Q: The target is a YcxB family protein from Chitinophagaceae, possibly a single domain of it, and the binder is a nanobody.

Target: MGEAIEYHFDNDYLLMKGQSFNFELSWNKVYKVTKTKNWILIWQNNQIATPIPRRDIDEELITHLRGTLNGHKVKNNL

Starting nanobody: EVQLLESGGGLVQAGDSLRLSCAASGRNLDNYAVGWFRQAPGKEREFVAAIKLSKGTTYYADSVKGRFTISRDNAKNTVYLQMNSLKPEDTAIYYCAARNPYTTIPFPAASGYYYWGQGTQVTVSS

Predicted complex (target, then binder):
Amino acid sequence: MGEAIEYHFDNDYLLMKGQSFNFELSWNKVYKVTKTKNWILIWQNNQIATPIPRRDIDEELITHLRGTLNGHKVKNNL
Amino acid sequence: EVQLLESGGGLVQAGDSLRLSCAASGRNLDNYAVGWFRQAPGKEREFVAAIKLSKGTTYYADSVKGRFTISRDNAKNTVYLQMNSLKPEDTAIYYCAARNPYTTIPFPAASGYYYWGQGTQVTVSS
Repeated sequence: MGEAIEYHFDNDYLLMKGQSFNFELSWNKVYKVTKTKNWILIWQNNQIATPIPRRDIDEELITHLRGTLNGHKVKNNL
Repeated sequence: EVQLLESGGGLVQAGDSLRLSCAASGRNLDNYAVGWFRQAPGKEREFVAAIKLSKGTTYYADSVKGRFTISRDNAKNTVYLQMNSLKPEDTAIYYCAARNPYTTIPFPAASGYYYWGQGTQVTVSS
């Protein structure tokens, strides 16, 4: 199992922080965001997604993320 | 750019109550969550309670559930920690801290908090 990744949901970007890295992904570069039973999937294109475990995401965060994605016109089923 | 100032600490007897205050100043304070942490001499800093300022959702350490209540007054930019049924084991410096509420970092994790007050001493004698 790799290092734990922290996800910060800013209004303009997703920040992904690991022990050895920081990476910002602008919402304008996100292809779509989908929700499954156990995951929130952040798609960079039609082939590659970053999975975020749903158990780490409460309903207030989902509501915040939905608003952010809709404001950036990012396709989503949240 | 967010500044936090604790007050309300003191010396009390076991079984007593005490209310701590965390006064916040800065911009966009409703966009934060505020937590209380405590540190006894020779021990690691530990999570006590947290509250999201927007909706008032709360979190508590198991050791304080039922005895401590965190609350907020957004008009005064102040977060409170009501501490009832105090025990000698509650003796510590109590710190308030602020964080972004929209992350996957667990609320008990001190590493998620960017702004810290200077602390207020609570001493509970037997």

How does this design sit?

A: Structures and changes in binding alike are predicted here, not measured. Numbering is sequential along each chain, with no antibody scheme.

The nanobody's CDR3 runs alongside a target strand. Its Tyr102 and Thr104 form backbone hydrogen bonds with target Phe9 and Tyr7, while its Thr103 and Ile105 rest against target His8 and Glu6. CDR2 faces an acidic patch, the target's Asp58 and Glu60, using Lys52, Lys55, Thr57 and Tyr59. Each mutant is compared with the reference, the best design so far, beginning with this one.

Q: Besides pairing backbones with target Tyr7, Thr104 hydrogen-bonds to that backbone through its side chain and touches target Tyr7 and Asp56. What does T104S do?

A: It is predicted to impair binding greatly, and the mutant has no reliable pose. Serine keeps the hydroxyl but lacks the methyl, which probably fills space and holds the hydroxyl in position.

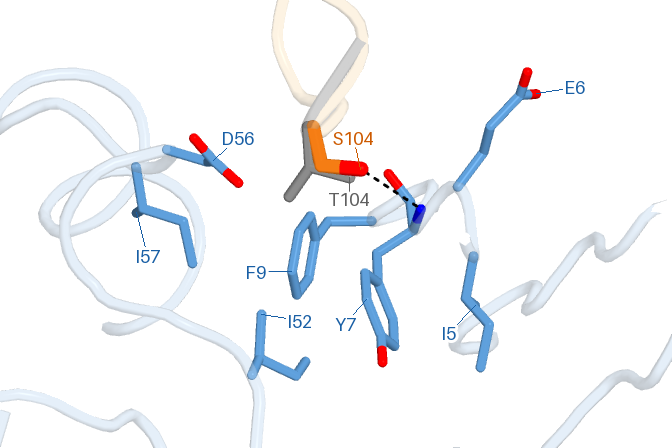
T104S near target Tyr7, Phe9 and Asp56, with the old side chain gray, the new one orange and target residues blue. Only one of the repeated predictions is pictured each time, with dashes for its possible hydrogen bonds; the text counts only contacts that most of the models share.

Q: Tyr59 in CDR2 hydrogen-bonds to target Asp58. What about Y59D?

A: The modelled interaction gets weaker, and the placement becomes uncertain. Aspartate is shorter, cannot ordinarily donate that hydrogen bond, and may be repelled by the acidic patch.

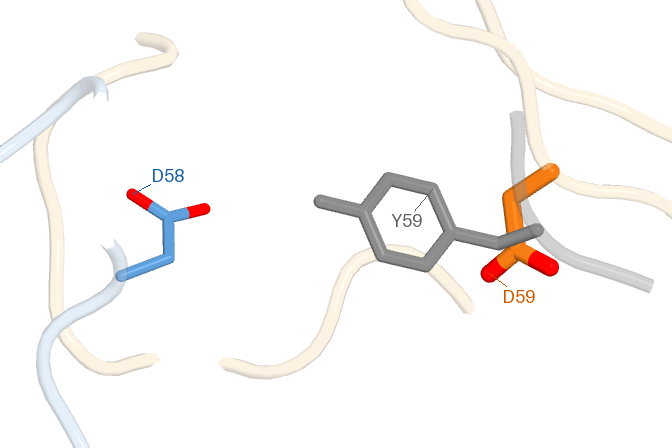
Y59D beside target Asp58.

Q: T104G and I105H together alter the threonine bonded to target Tyr7 and the isoleucine against target Glu6. What happens?

A: This is expected to be a much weaker binder, with no dependable pose. Glycine removes the side chain and loosens the backbone, while histidine replaces a branched hydrocarbon with a polar ring. Either could disturb the strand pairing.

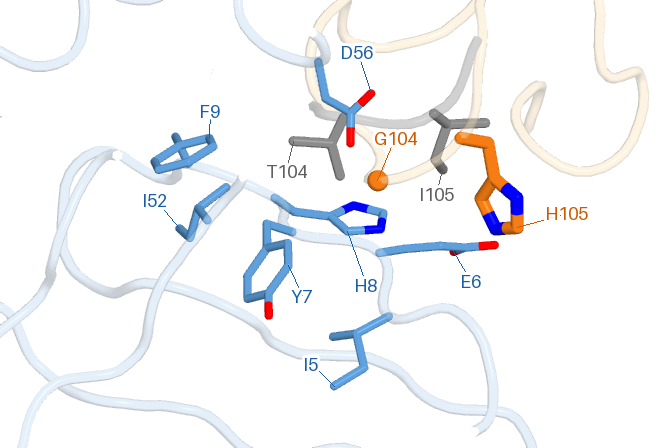
T104G and I105H, laid onto the earlier design's pose, near target Glu6, Tyr7 and His8.

Q: How about Y59R with I105A, at the residues meeting target Asp58 and Glu6?

A: The predicted effect is strongly negative, and no clear binding arrangement emerges. Arginine looks like a good charge match for Asp58, but it may fit poorly, or alanine may be too small to cover Glu6.

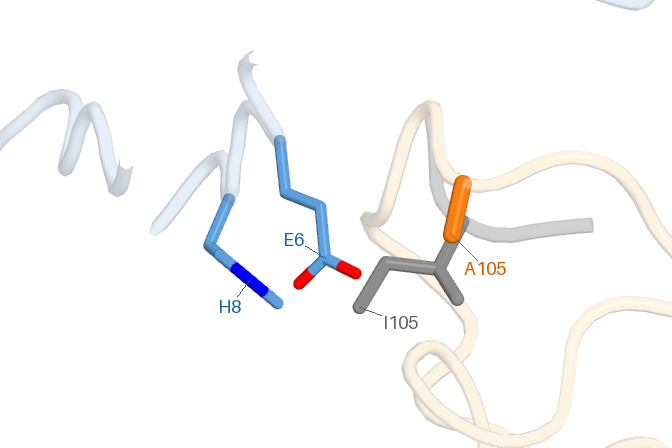
I105A near target Glu6 and His8.

Q: Tyr102 pairs with target Phe9 and lies against Leu61 and His64 of a target helix. What if Y102K accompanies I105S, at the Glu6 contact?

A: The modelled interaction gets far weaker, leaving the pose in doubt. Both edits trade a large, mostly nonpolar side chain for a more polar one, so lost packing is plausible at either site.

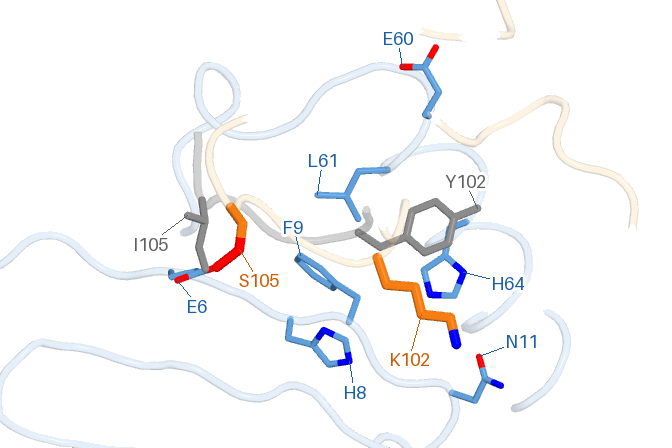
Y102K and I105S with target Glu6, Phe9, Leu61 and His64.

Q: Lys55 rests against target Glu60, and Ile105 against target Glu6. What comes of K55F with I105V?

A: The pair is predicted to improve binding and becomes the reference. Both new residues keep the same partners. Lys55 had no salt bridge to lose, and a ring may cover the carbon portion of Glu60 better, while valine preserves isoleucine's branching. Their contributions cannot be separated.

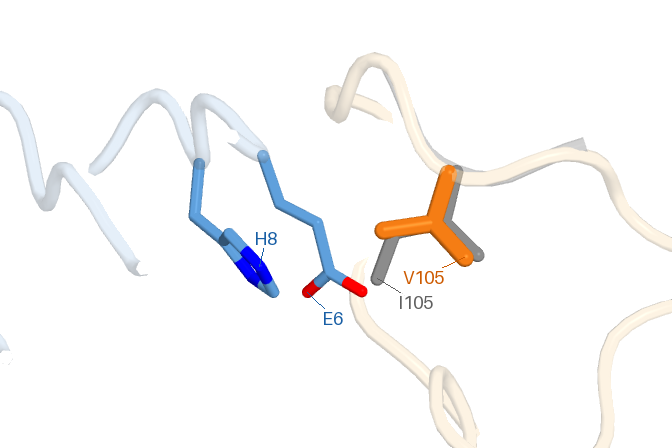
I105V beside target Glu6 and His8.

Q: In CDR3, Ser111 only grazes target Glu6, and Tyr114 has no lasting target contact. What do S111R and Y114D do?

A: This mutant is expected to be a stronger binder, and both edits carry forward. Arg111 forms a salt bridge with Glu6, while Asp114 stays clear of the target. The charge pair is a likely explanation, though neither edit appears alone.

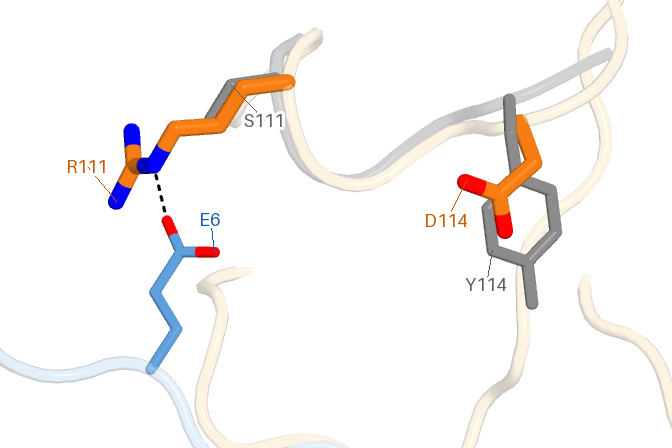
S111R and Y114D, with target Glu6.

Q: Val34 in CDR1 makes no steady contact with the target. What about V34I?

A: The predicted effect is large and negative. Ile34 makes none either, but contacts shift elsewhere. The nanobody's Asn31 and Ser54 now meet target Glu60, while its Thr57 loses a hydrogen bond to Glu60 and its Asn100 loses one that the reference makes to the target's Phe9 backbone. The extra bulk may displace the loops from within.

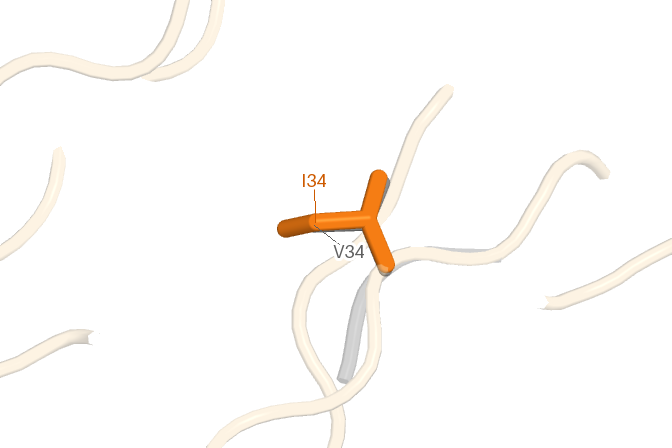
V34I, with the old binder laid onto the new pose and no target residue close enough to draw.

Q: Lys52 forms salt bridges with target Asp58 and Glu60. How does K52Y fare?

A: It is predicted to impair binding severely, and the nanobody cannot be placed with confidence. A neutral ring presumably cannot replace a positive charge shared between two carboxylates.

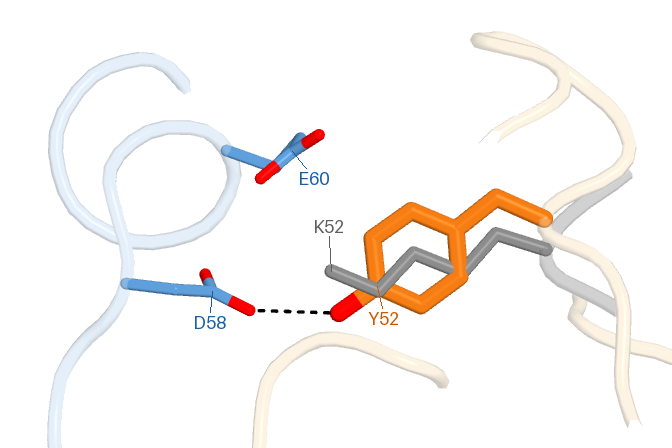
K52Y beside target Asp58 and Glu60.

Q: Phe55 lies against target Glu60, and Thr103 against target His8. What follows from F55Y with T103L?

A: The modelled interaction gets much weaker, without a trustworthy pose. Leucine changes the shape and removes the hydroxyl in the middle of the paired strand, while tyrosine adds a hydroxyl to the ring. Either could be responsible.

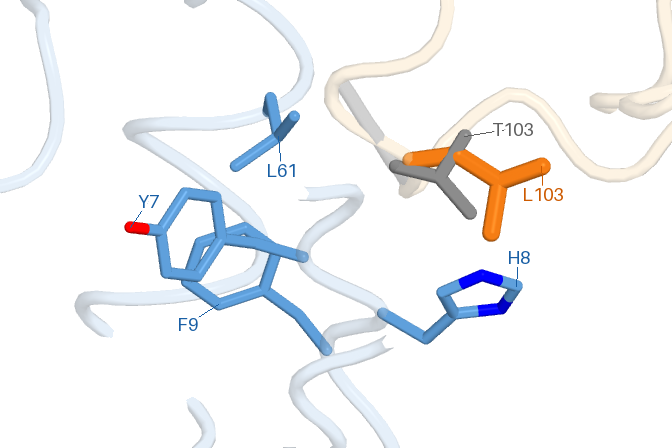
T103L among target Tyr7, His8, Phe9 and Leu61.

Q: And T103V alone, at that His8 contact?

A: It is expected to be a far weaker binder. Valine still touches target His8, but the nanobody's Asn100 loses its hydrogen bond to target Phe9. Valine and threonine have nearly the same shape, so the hydroxyl probably matters, perhaps by organizing the loop.

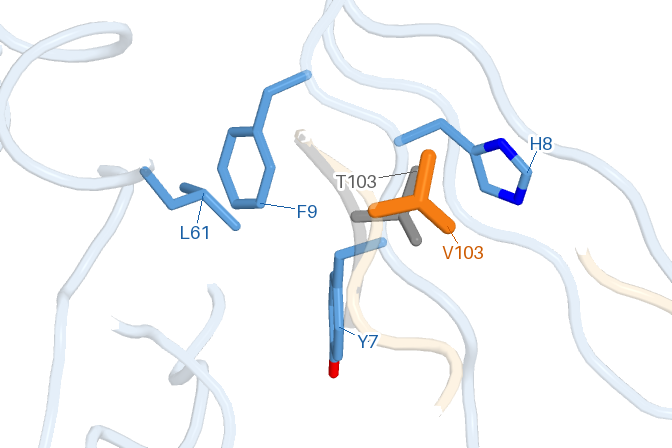
T103V among target Tyr7, His8, Phe9 and Leu61.

Q: What about Y102L with R111L, changing the ring against the target helix and the salt bridge to target Glu6?

A: The predicted effect is heavily negative, and the pose is unresolved. Leucine offers neither a flat aromatic face at 102 nor a charge at 111, and both losses could contribute.

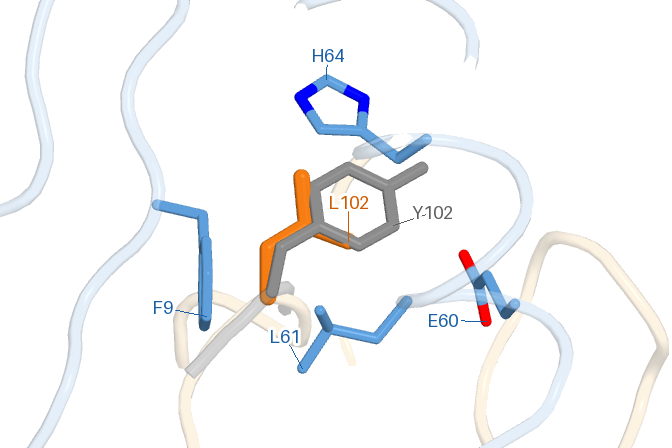
Y102L near target Phe9, Glu60, Leu61 and His64.

Q: Thr57 hydrogen-bonds to target Glu60, and Thr104 to target Tyr7. What do T57V and T104I do?

A: Together they are predicted to impair binding sharply, with no convincing pose. Each keeps the branching but removes a hydrogen-bonding hydroxyl, a likely cost. Isoleucine may also crowd the strand.

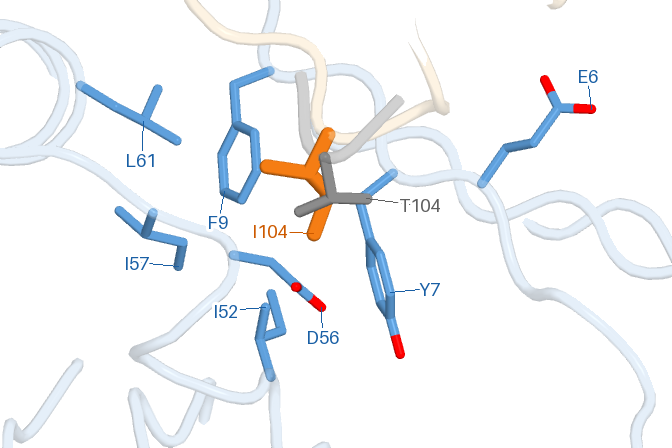
T104I among target Tyr7, Phe9, Ile52 and Asp56.

Q: How about K52Q with T103S, at the lysine bridging target Asp58 and Glu60 and the threonine against target His8?

A: The modelled interaction gets far weaker, and the docking is uncertain. Glutamine is polar but uncharged, so it cannot form those salt bridges. Serine keeps the hydroxyl but loses the branching, which may add to the cost.

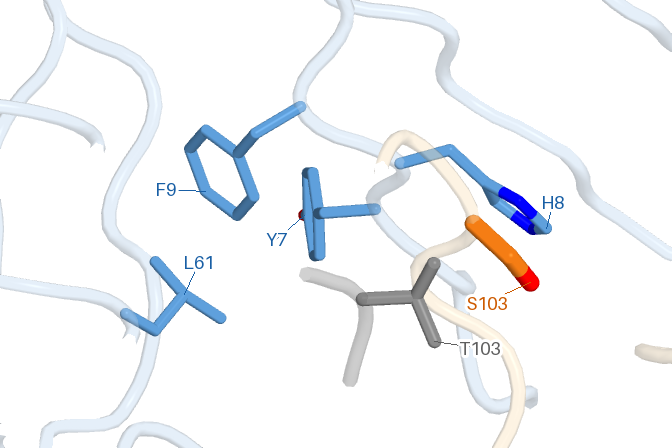
T103S, laid onto the earlier design's pose, near target Tyr7, His8 and Phe9.

Q: Pro101 in CDR3 has no persistent target contact. What does P101A do?

A: It is predicted to improve binding, and this mutant becomes the reference. Ala101 also stays off the target, but the nanobody's Asn31 gains a hydrogen bond to target Asn11. Removing proline's backbone constraint may let the loops settle better, though the contacts do not establish that.

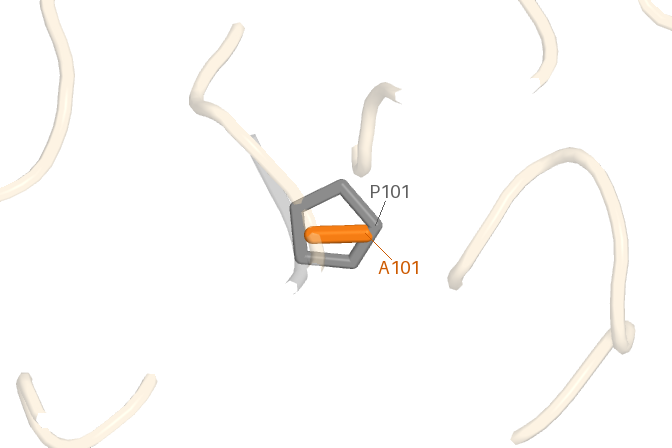
P101A, with no target residue close enough to draw.

Q: Tyr102 now touches target Glu60 as well as Leu61 and His64, and still pairs with Phe9. What about Y102F?

A: Predicted binding is essentially unchanged, so the reference keeps tyrosine. Phenylalanine makes all the same contacts. This suggests that the ring does the work and the hydroxyl is dispensable, consistent with the mutants carrying lysine or leucine here.

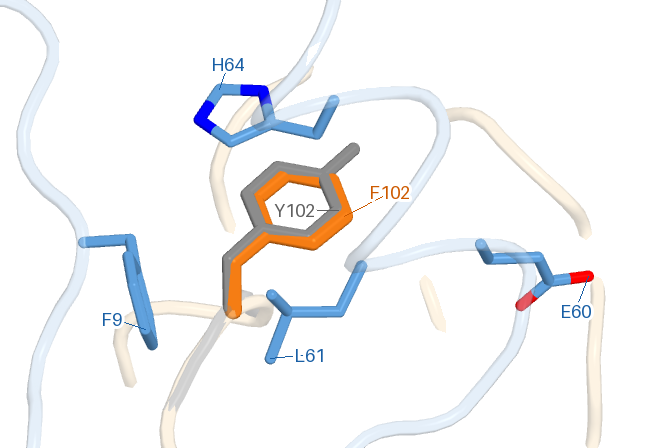
Y102F with target Phe9, Glu60, Leu61 and His64.

Q: In the reference, Phe55 covers target Glu60 and Thr63, and Asn100 hydrogen-bonds to the target's Phe9 backbone. What happens with F55L and N100T?

A: The mutant is expected to be a much weaker binder. Leu55 keeps Glu60 but loses Thr63, Thr100 merely brushes target His8, and the bond from the nanobody's Asn31 to target Asn11 disappears. Both replacements may lack the necessary reach.

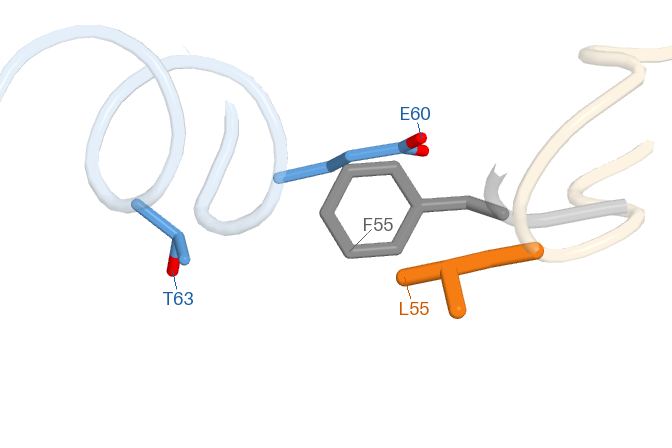
F55L beside target Glu60 and Thr63.

Q: Val105 sits against target Glu6. What does V105H do?

A: The predicted effect is strongly negative. His105 still touches Glu6 and adds a hydrogen bond to it, and the nanobody's Thr103 gains one to the target's Tyr7 backbone. However, its Asn100 loses the bond to target Phe9. The ring may shift the strand pairing, costing more than the new bonds repay.

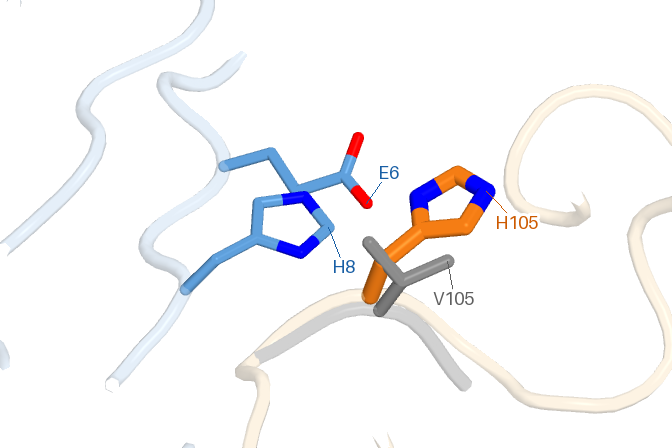
V105H beside target Glu6 and His8.

Q: Which design comes out best overall?

A: The one carrying K55F, P101A, I105V, S111R and Y114D. It is expected to be a much stronger binder than the starting design, and its interface is modelled with confidence.

Final nanobody: EVQLLESGGGLVQAGDSLRLSCAASGRNLDNYAVGWFRQAPGKEREFVAAIKLSFGTTYYADSVKGRFTISRDNAKNTVYLQMNSLKPEDTAIYYCAARNAYTTVPFPAARGYDYWGQGTQVTVSS

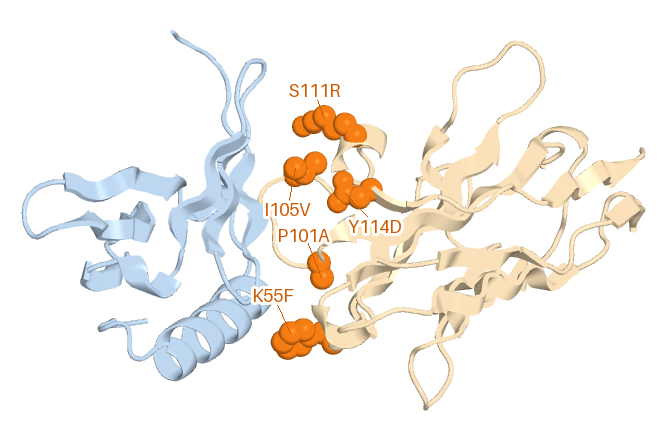
The whole final complex, with the target pale blue, the binder pale orange and side chains that differ from the start as orange spheres.

Q: What does this target want from a binder?

A: The predictions favor a CDR3 that pairs its backbone with target Tyr7 and Phe9. That means an aromatic ring at binder position 102 against the target helix, threonines at 103 and 104, and a branched hydrocarbon such as valine at 105. Alanine is preferred over proline at 101. Asn100's bond to target Phe9 seems worth protecting, since several mutants predicted to be weaker lose it.

Around the target's acidic residues, the predictions favor the binder's Lys52 for Asp58 and Glu60 and, with evidence only from paired edits, Thr57 for Glu60, Phe55 over Glu60 and Thr63, and Arg111 for Glu6.

They disfavor removing the charge at binder position 52, placing an acid at 59, enlarging Val34, or putting histidine at 105. Even close substitutes for the two CDR3 threonines are predicted to be costly, so a conservative edit should not be assumed harmless along this strand.